# Shaping an antibody interface on an HNH domain protein

The target is an HNH domain-containing protein, and the sequence used here may be just one domain of it.

Target sequence: MKSIIPGEDDKRCFICQKYGPEHVHHCLHGPYRWLADKYGLTVHLCVSCHMLLHDKGRYDRELEALAQEAFESKYSHEEFMQIFQKNWR

The site combines loop residues (P6, G7, R12, F14 through K18, R58 and Y59) with helical ones (S48, C49, L52, L53, E62, L63, A65, L66 and E69). The binder is an antibody Fv.

Starting design: VH: EVQLVQSGAEVKKPGDSLKISCKGSGYTNPNEKIGWVRQKPGKGLEWMGIIFLAIGSTRYSPSSLGQVSISVDKSISTAYLQWSSLKASDTAMYYCARVRNAVADGILSPFVDYWGQGTLVTVSS VL: QSVLTQPPSVSAAPGQKVTISCSGSNSNIGSSLVSWYQQLPETAPKLLIYENNERPSGIPDRFSGSKSGTSATLGITGLQTGDEADYYCGTEEDGSDTIVFGTGTKVTVL

Modelled complex:
Amino acid sequence: MKSIIPGEDDKRCFICQKYGPEHVHHCLHGPYRWLADKYGLTVHLCVSCHMLLHDKGRYDRELEALAQEAFESKYSHEEFMQIFQKNWR
Amino acid sequence: EVQLVQSGAEVKKPGDSLKISCKGSGYTNPNEKIGWVRQKPGKGLEWMGIIFLAIGSTRYSPSSLGQVSISVDKSISTAYLQWSSLKASDTAMYYCARVRNAVADGILSPFVDYWGQGTLVTVSS
Amino acid sequence: QSVLTQPPSVSAAPGQKVTISCSGSNSNIGSSLVSWYQQLPETAPKLLIYENNERPSGIPDRFSGSKSGTSATLGITGLQTGDEADYYCGTEEDGSDTIVFGTGTKVTVL
């Protein structure tokens, strides 16, 4: 599904704003990765930012919270809790 | 063009509460960060903390942790710096700052690309 | 917390070159990128250099930056009276989103 994260597009890295990102980053991890893919809770990152976030978990909490907020703007908080059964906000 | 407009100067007494604001306009990315920088009279720049504008996550410098509160109202693109009880030593110019991420040489690092005009806070008895 | 050390002042005649050093450690300059800020008298700071040596639009090429190891340097050539200001280096404490500023350097044009 195309991303629903505000400000996300495939032209610029979501973190550093440099053009030409080549990696899709799932804002929710582990057992929630498939749900993030299903509901477009993804951002595009350049290789450097992808590696740096992956290796250090940097901005994990911020992206998780942003994903929940984006979902709840399009659907609802009640639907989020029913589907994900966890609160990252 | 990005602009950061801060609330006006404040004259306060020790023990007063205070909330100053920094309104941003011209933002192109809702995940941008707003920092606060203090400059005491005749002194240098001192980082206070940062807030992720879209979700309210904060990181404080050691000297600011527990001393001030940084918050955001994302609906009006406004960040706040707030004291519950001002001290005379809080007399300073306070700048808000838009913080971006630079990436070079495999390193991701924040920097300030725009500064607000400053809010002078004077605390005296 | 870490401190970035700068000389308190430097001075030169118009047209000359000055350099401003910024001394840090492995946990800040050695592991991060350096930015430089100019603060003209009675004004807010403004970005002068980022990514160690990149100039934002509108900053003339007589301003230059470099980084080596745990130190960084700002160079100003063709010094003008309008360059009289305080100059601060800034960098991240490793991964913290906390910026550490240098102690500041006053540039005086003789």
């Amino acid at each position: 599904m195309k991303s629903i994260i505000p400000g996300e597009d495939d032209k610029r890295c979501f973190i550093c704003q440099k053009y030409g990102p080549e990696h899709v980053h799932h804002c929710l991890h582990g057992p929630y990765r498939w749900l993030a893919d299903k509901y477009g809770l993804t951002v595009h990152l350049c290789v450097s930012c992808h590696m740096l976030l992956h290796d250090k978990g940097r901005y994990d909490r911020e992206l998780e919270a942003l994903a929940q907020e984006a979902f709840e703007s399009k659907y609802s908080h009640e639907e989020f809790m029913q589907i994900f059964q966890k609160n990252w906000r | 063009e990005v602009q950061l407009v801060q609330s006006g100067a404040e004259v306060k007494k020790p023990g007063d509460s205070l909330k100053i604001s920094c309104k941003g306009s011209g933002y192109t990315n809702p995940n941008e960060k707003i920092g606060w920088v203090r400059q005491k009279p005749g002194k240098g720049l001192e980082w206070m903390g940062i807030i992720f504008l879209a979700i309210g996550s904060t990181r404080y410098s050691p000297s600011s942790l527990g001393q001030v509160s940084i918050s955001v109202d994302k609906s009006i693109s406004t960040a706040y710096l707030q004291w519950s009880s001002l001290k005379a030593s809080d007399t300073a110019m306070y700048y808000c700052a838009r913080v971006r991420n630079a990436v070079a040489d495999g390193i991701l690092s924040p920097f300030v690309d725009y500064w607000g005009q400053g809010t002078l806070v004077t605390v005296s008895s | 917390q870490s401190v970035l050390t700068q000389p308190p002042s430097v001075s030169a005649a118009p047209g000359q070159k000055v350099t401003i050093s910024c001394s840090g450690s492995n946990s800040n300059i050695g592991s991060s990128l350096v930015s430089w800020y100019q603060q003209l008298p009675e004004t807010a700071p403004k970005l002068l250099i980022y990514e160690n040596n990149e100039r934002p639009s509108g900053i003339p090429d007589r301003f230059s930056g470099s980084k080596s190891g745990t130190s960084a340097t700002l160079g100003i050539t063709g010094l003008q009276t309008g360059d009289e200001a305080d100059y601060y280096c800034g960098t991240e404490e490793d991964g913290s989103d906390t910026i550490v500023f240098g102690t500041g350097t006053k540039v005086t044009v003789l």

Antibody residues carry H: for the heavy chain or L: for the light chain, numbered sequentially along each. Target residues have no prefix. Each design is made from the baseline, meaning the best design so far, and compared with it. All structures and binding effects here come from calculation, not experiment.

## The heavy-chain loops

Design 1 pairs N to D at position H:31 in CDR-H1 with L to F at position H:108 in CDR-H3. The asparagine rests on F14 and hydrogen bonds to its backbone. The leucine contacts I15, R58 and Y59, with a backbone hydrogen bond to R58. The pair is predicted to be strongly deleterious, and no reliable pose emerges. Aspartate loses a hydrogen-bond donor and phenylalanine adds bulk, so either could be responsible.

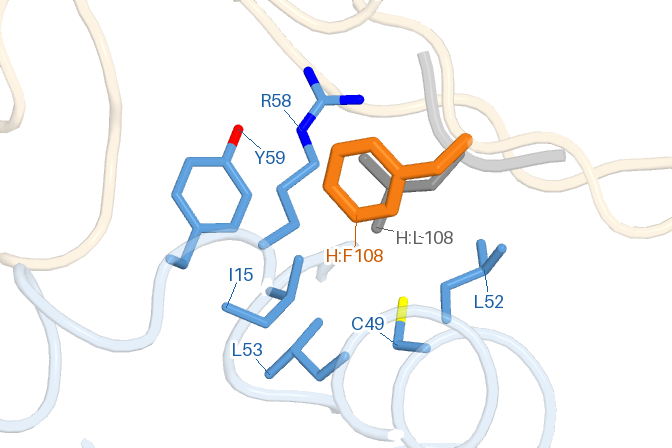
L to F at H:108 beside I15, L52, R58 and Y59, with the old side chain gray, the new one orange and target residues blue. Only one of the repeated predictions is pictured each time, with dashes for its possible hydrogen bonds; the text counts only contacts that most of the models share.

Design 2 is A to S at position H:54 in CDR-H2, where alanine only grazes L66 and E69. The substitution is predicted to be neutral. Serine sits just as loosely, and its hydroxyl apparently finds no partner.

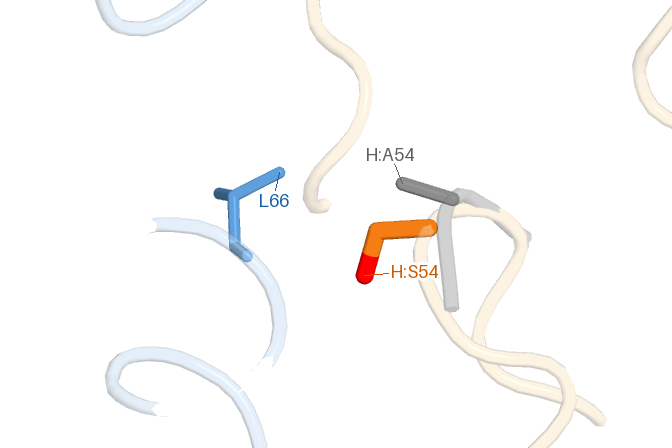
A to S at H:54 next to L66.

Design 3 tries P to I at position H:30, replacing a proline that lies against P6 and G7. Computed binding hardly moves. Isoleucine keeps P6 and loses G7, suggesting that proline's exact fit is dispensable.

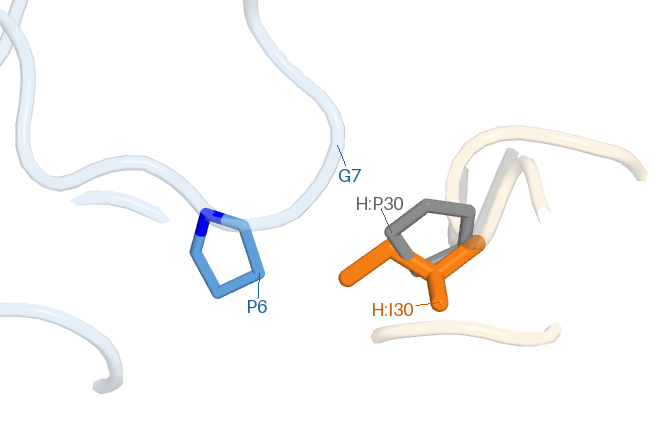
P to I at H:30 with P6 and G7.

Design 4 combines L to I at position H:108, the leucine against I15, R58 and Y59, with D to E at position L:94, which has no stable target contact. The calculation disfavors it and cannot place the antibody with confidence. Since H:108 is the one in the interface, isoleucine's branching near the backbone is the likelier problem, though it is not tested alone.

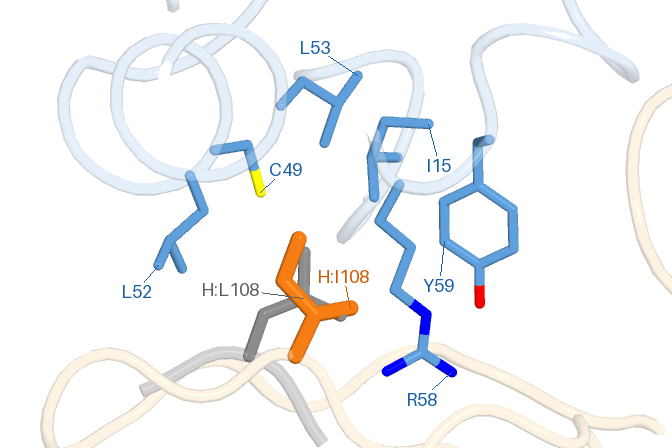
L to I at H:108 among I15, L52, R58 and Y59.

Design 5 makes N to T at position H:29, where asparagine leans on Q17. By the score it is level with the baseline. Threonine makes no lasting contact, and H:R100 now sits near the similarly charged R12, but neither shift seems to matter much.

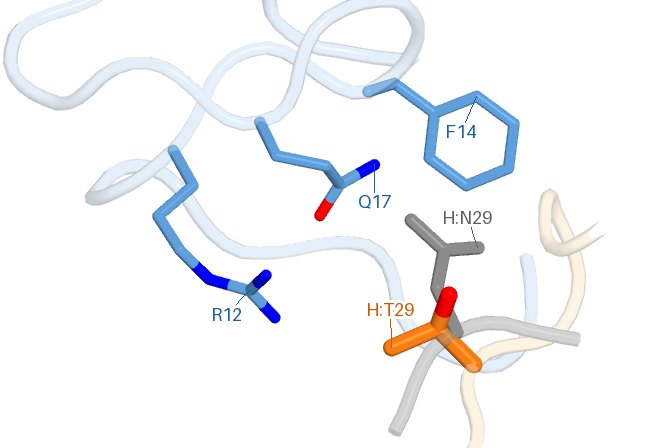
N to T at H:29 near R12, F14 and Q17.

## CDR-H3 and its neighbors

Design 6 is N to V at position H:101. The asparagine touches I15 and hydrogen bonds to both the I15 backbone and Y59. This substitution is predicted to improve binding and enters the baseline. Valine nestles against I15 and Y59, while H:L108 gains contact with L52. Burying a polar amide costs it its water, so a compact hydrocarbon probably suits this greasy spot better, even without the hydrogen bonds.

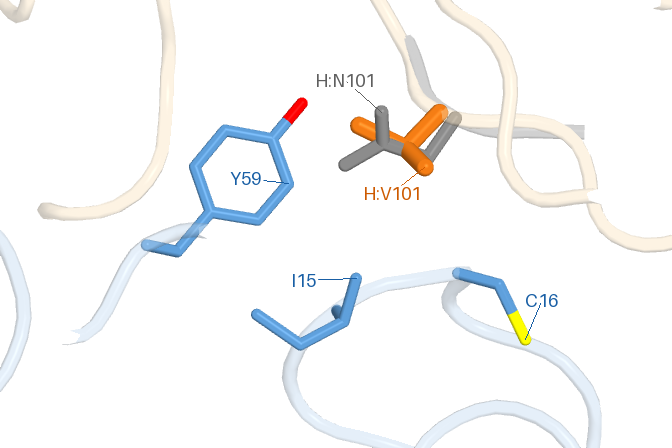
N to V at H:101 with I15, C16 and Y59.

Design 7 introduces G to W at position H:106, where glycine just brushes L52. The predicted effect is neutral. Tryptophan reaches S48 and M51, so there is room, but the added contact brings no evident gain.

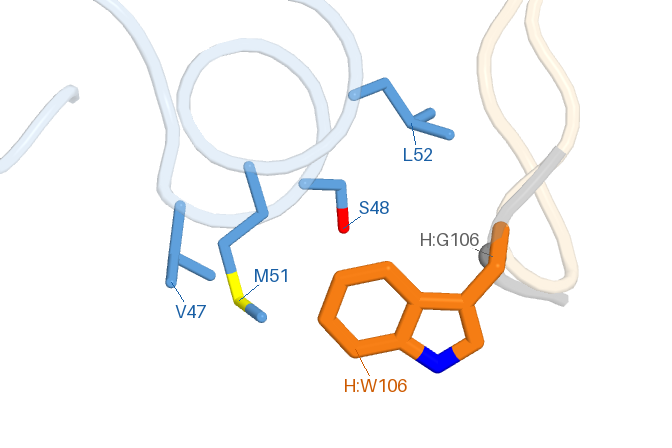
G to W at H:106 alongside S48, M51 and L52.

Design 8 carries F to Y at position H:52, V to T at position H:103 and E to K at position L:92. The phenylalanine lies against E62, and the glutamate forms a salt bridge with R58. The valine covers C16 and C49, and its backbone hydrogen bonds to K18. Computed binding drops sharply, leaving no trustworthy pose. Placing a positive charge beside R58 is an obvious suspect, but either new hydroxyl could also be costly to bury.

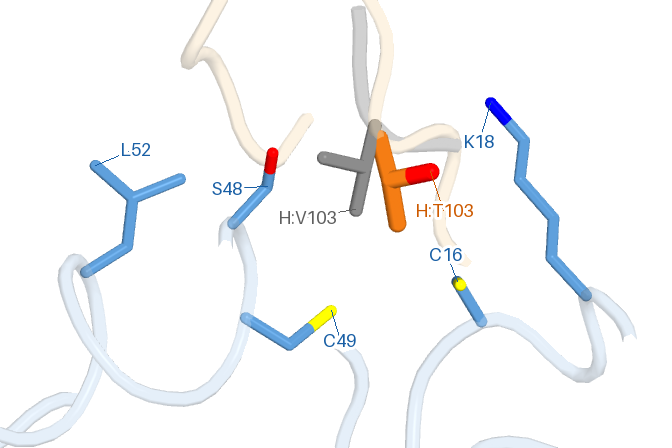
V to T at H:103, overlaid on the baseline pose, with C16, K18 and C49.

## Around the rim of the site

Design 9 joins N to Y at position H:31, the asparagine bonded to the F14 backbone, with A to G at position H:54, the alanine skimming L66 and E69. The combination is neither favored nor disfavored by the calculation. Tyrosine spreads over F14, I15, Y59 and L63, while glycine only grazes E69. A ring evidently fits, though the lost hydrogen bond, its own hydroxyl or the glycine may offset any gain.

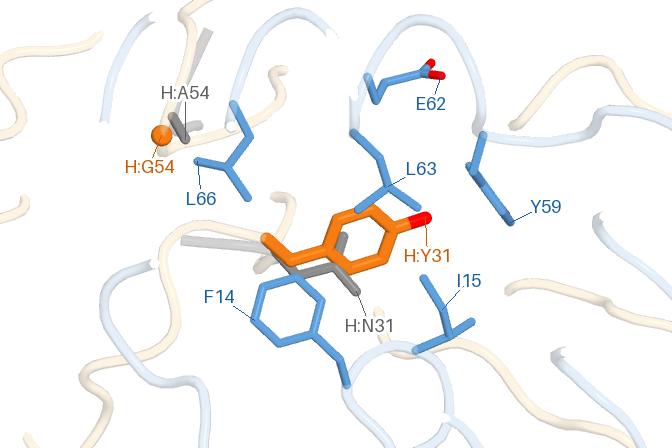
N to Y at H:31 and A to G at H:54, with F14, I15, Y59, L63 and L66.

Design 10 is P to K at position H:30, again replacing the proline on P6 and G7. Computed binding is essentially unchanged. Lysine hardly reaches P6, Y59 loses its hydrogen bond from H:K33 and its packing with L:D97, and L:D97 sits near the negative E62. The contacts do not explain why this costs so little.

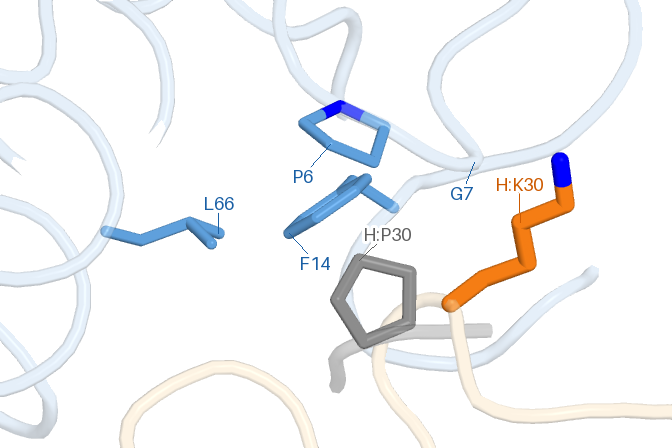
P to K at H:30 near P6, G7, F14 and L66.

Design 11 makes G to D at position L:95 in CDR-L3, where glycine is at the fringe of R58. It is predicted to be neutral. Aspartate forms salt bridges with K56 and R58, but exposed ion pairs compete with water, which may be why they add little.

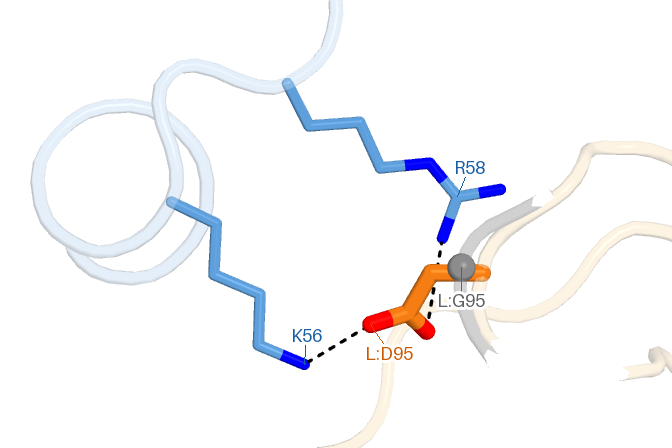
G to D at L:95 facing K56 and R58.

Design 12 groups I to A at position H:55, R to K at position H:100 and, again, G to D at position L:95 near R58. The isoleucine lies across E62, A65 and L66, and the arginine lightly touches C16 and Q17. The score shows no real difference. Alanine keeps only E62, lysine makes no stable contact, and aspartate again pairs with K56 and R58. New hydrogen bonds from H:N29 to the F14 backbone and from H:S57 to E62 may compensate for the lost packing.

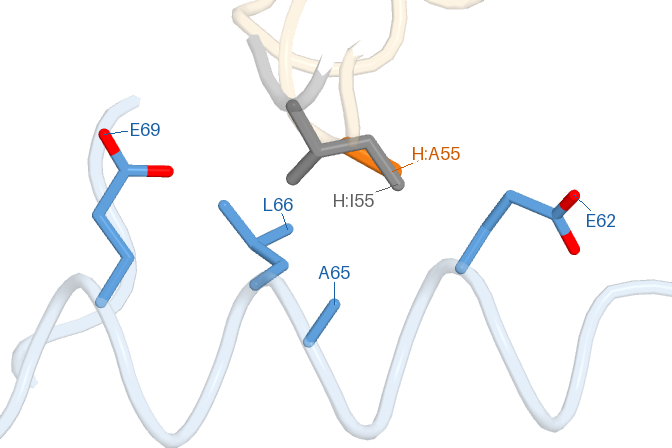
I to A at H:55 with E62, A65, L66 and E69.

Design 13 tests P to W at position H:30, over P6 and G7. The calculation rates it about equal to the baseline. Tryptophan keeps those contacts and adds F14, suggesting that this position accepts bulk without rewarding it.

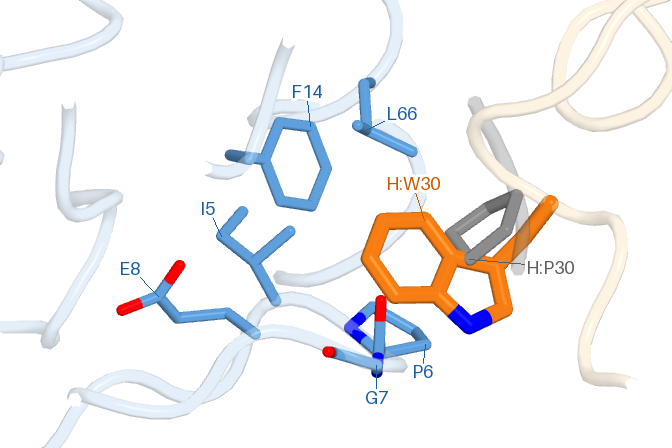
P to W at H:30 beside P6, G7 and F14.

## The faces of the F14 to K18 loop

Design 14 is V to Y at position H:103, the valine that sits on C16 and C49 and bonds to K18 through its backbone. It is far inferior by the score, with no dependable pose. This substitution stands alone, so the blame is clear. Tyrosine is probably too large for the space and may displace the backbone hydrogen bond too.

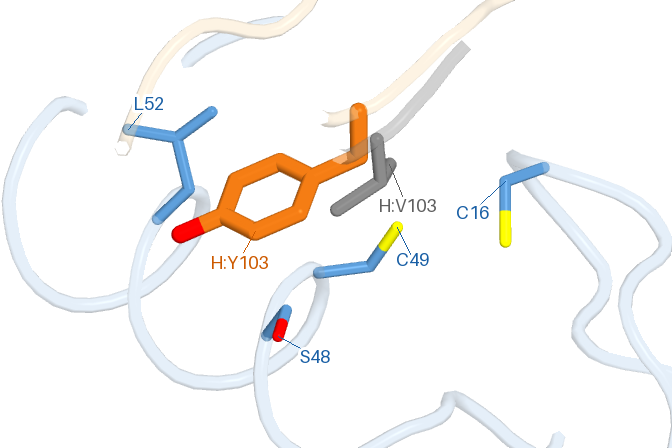
V to Y at H:103 with C16, S48, C49 and L52.

Design 15 pairs N to I at position H:31, against F14, with E to K at position L:92, the salt-bridge partner of R58. It is predicted to impair binding severely, and the pose is uncertain. Both designs with lysine at L:92 fare this way, which points to repulsion from R58 without clearing the isoleucine.

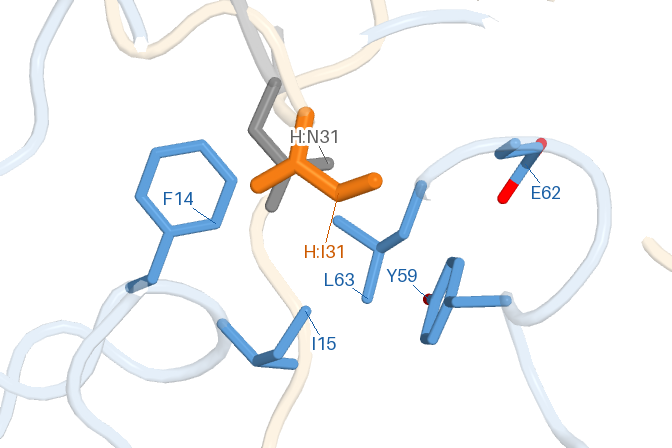
N to I at H:31 among F14, I15, Y59 and L63.

Design 16 brings together N to F at position H:31, I to V at position H:107 and P to I at position H:110. The asparagine bonds to the F14 backbone, while the isoleucine and proline only skim L52 and R58, respectively. Computed binding goes up, and all three substitutions are carried forward.

Phenylalanine contacts F14, I15, Y59, E62 and L63, and H:P30 now reaches F14, although H:K33 loses its hydrogen bond to Y59. H:V107 stays marginal at L52, as does H:I110 at R58 and Y59. Filling a mostly hydrophobic hollow with a nonpolar ring is a plausible explanation. However, tyrosine makes similar contacts in design 9 without a gain, and the CDR-H3 substitutions may help by reshaping their loop.

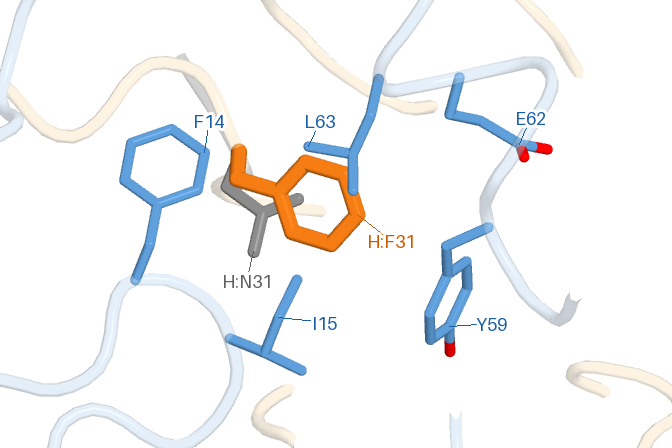
N to F at H:31 with F14, I15, Y59, E62 and L63.

## The P6 and Q17 edge, and the R58 side

Design 17 combines P to G at position H:30 with R to M at position H:100. The proline by now touches P6, F14 and L66, and the arginine rests on Q17. The pair is predicted to be beneficial and becomes the baseline.

Glycine makes a backbone-to-backbone hydrogen bond with P6, using an amide hydrogen that proline lacks. H:T28 gains a hydrogen bond to Q17 and H:N29 settles against G7 and F14, while H:F31 gives up E62. Isoleucine, lysine and tryptophan at H:30 also have that hydrogen but are predicted to be neutral, so glycine's flexibility may be what counts. Methionine keeps the Q17 contact and removes a positive charge not far from R12, so it may deserve credit too.

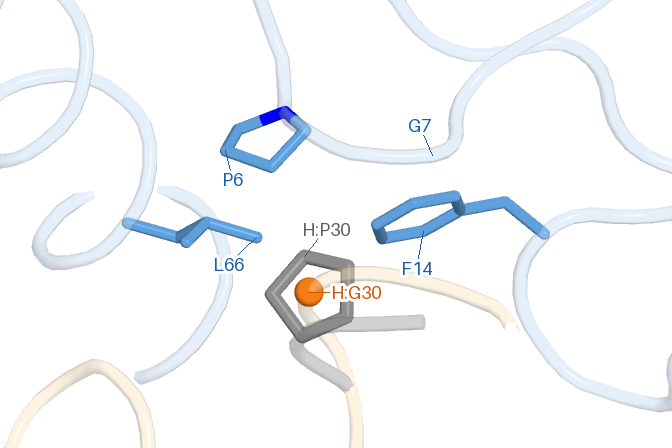
P to G at H:30 near P6, G7, F14 and L66.

Design 18 makes E to Q at position H:32, G to V at position H:106 and D to H at position L:97. The glutamate grazes Q17 and the glycine grazes L52. The aspartate forms a salt bridge with R58 and both touches and hydrogen bonds to Y59, though it lies near the negative E62. The calculation disfavors this set.

Histidine keeps only the packing against Y59, glutamine has no stable contact, valine remains marginal at L52, and H:T28 loses its bond to Q17. Losing the polar contacts of L:D97 is the likeliest cause, though the other substitutions may contribute.

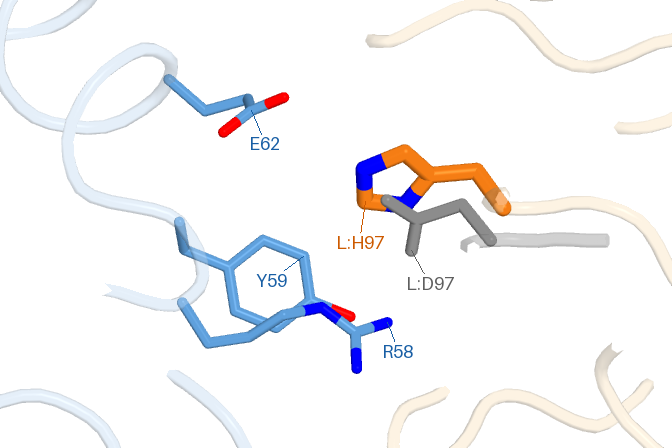
D to H at L:97 with R58, Y59 and E62.

## The assembled interface

Design 17 is the best overall, far superior to the start by the score and with a confidently predicted interface. It differs from the start by H:G30, H:F31, H:M100, H:V101, H:V107 and H:I110.

Final design: VH: EVQLVQSGAEVKKPGDSLKISCKGSGYTNGFEKIGWVRQKPGKGLEWMGIIFLAIGSTRYSPSSLGQVSISVDKSISTAYLQWSSLKASDTAMYYCARVMVAVADGVLSIFVDYWGQGTLVTVSS VL: QSVLTQPPSVSAAPGQKVTISCSGSNSNIGSSLVSWYQQLPETAPKLLIYENNERPSGIPDRFSGSKSGTSATLGITGLQTGDEADYYCGTEEDGSDTIVFGTGTKVTVL

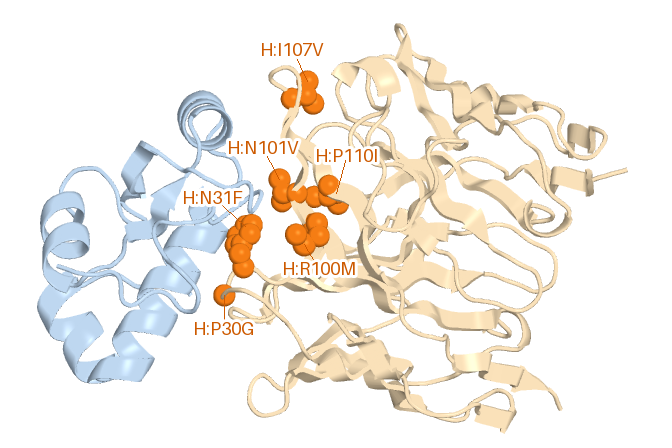
The final complex, with the target pale blue, the binder pale orange and side chains that differ from the start as orange spheres.

## What this target wants

The predictions favor nonpolar cover over F14, I15, Y59 and L63, with a compact valine at H:101 and an aromatic ring at H:31. Only the valine shows its benefit in isolation. They also favor keeping a small hydrophobic residue at H:103 on C16 and C49, and leucine at H:108 against L52 and R58, each with its backbone hydrogen bond. At the edge, the preferred combination is a flexible glycine at H:30, bonded to P6, and an uncharged methionine at H:100 on Q17.

Around this core, the modelled interface matches charges: L:E92 and L:D97 with R58, L:E51 with K18, H:R59 with E62, and framework H:K74 with E69. H:F52 and H:I55 cover the surface from Y59 to L66.

The calculations argue against bulk at H:103 and, less directly, against reshaping H:108 or removing the acidic partners of R58. Extra rim contacts, such as tryptophan at H:30 or H:106 or another salt bridge from L:95, are predicted to add little.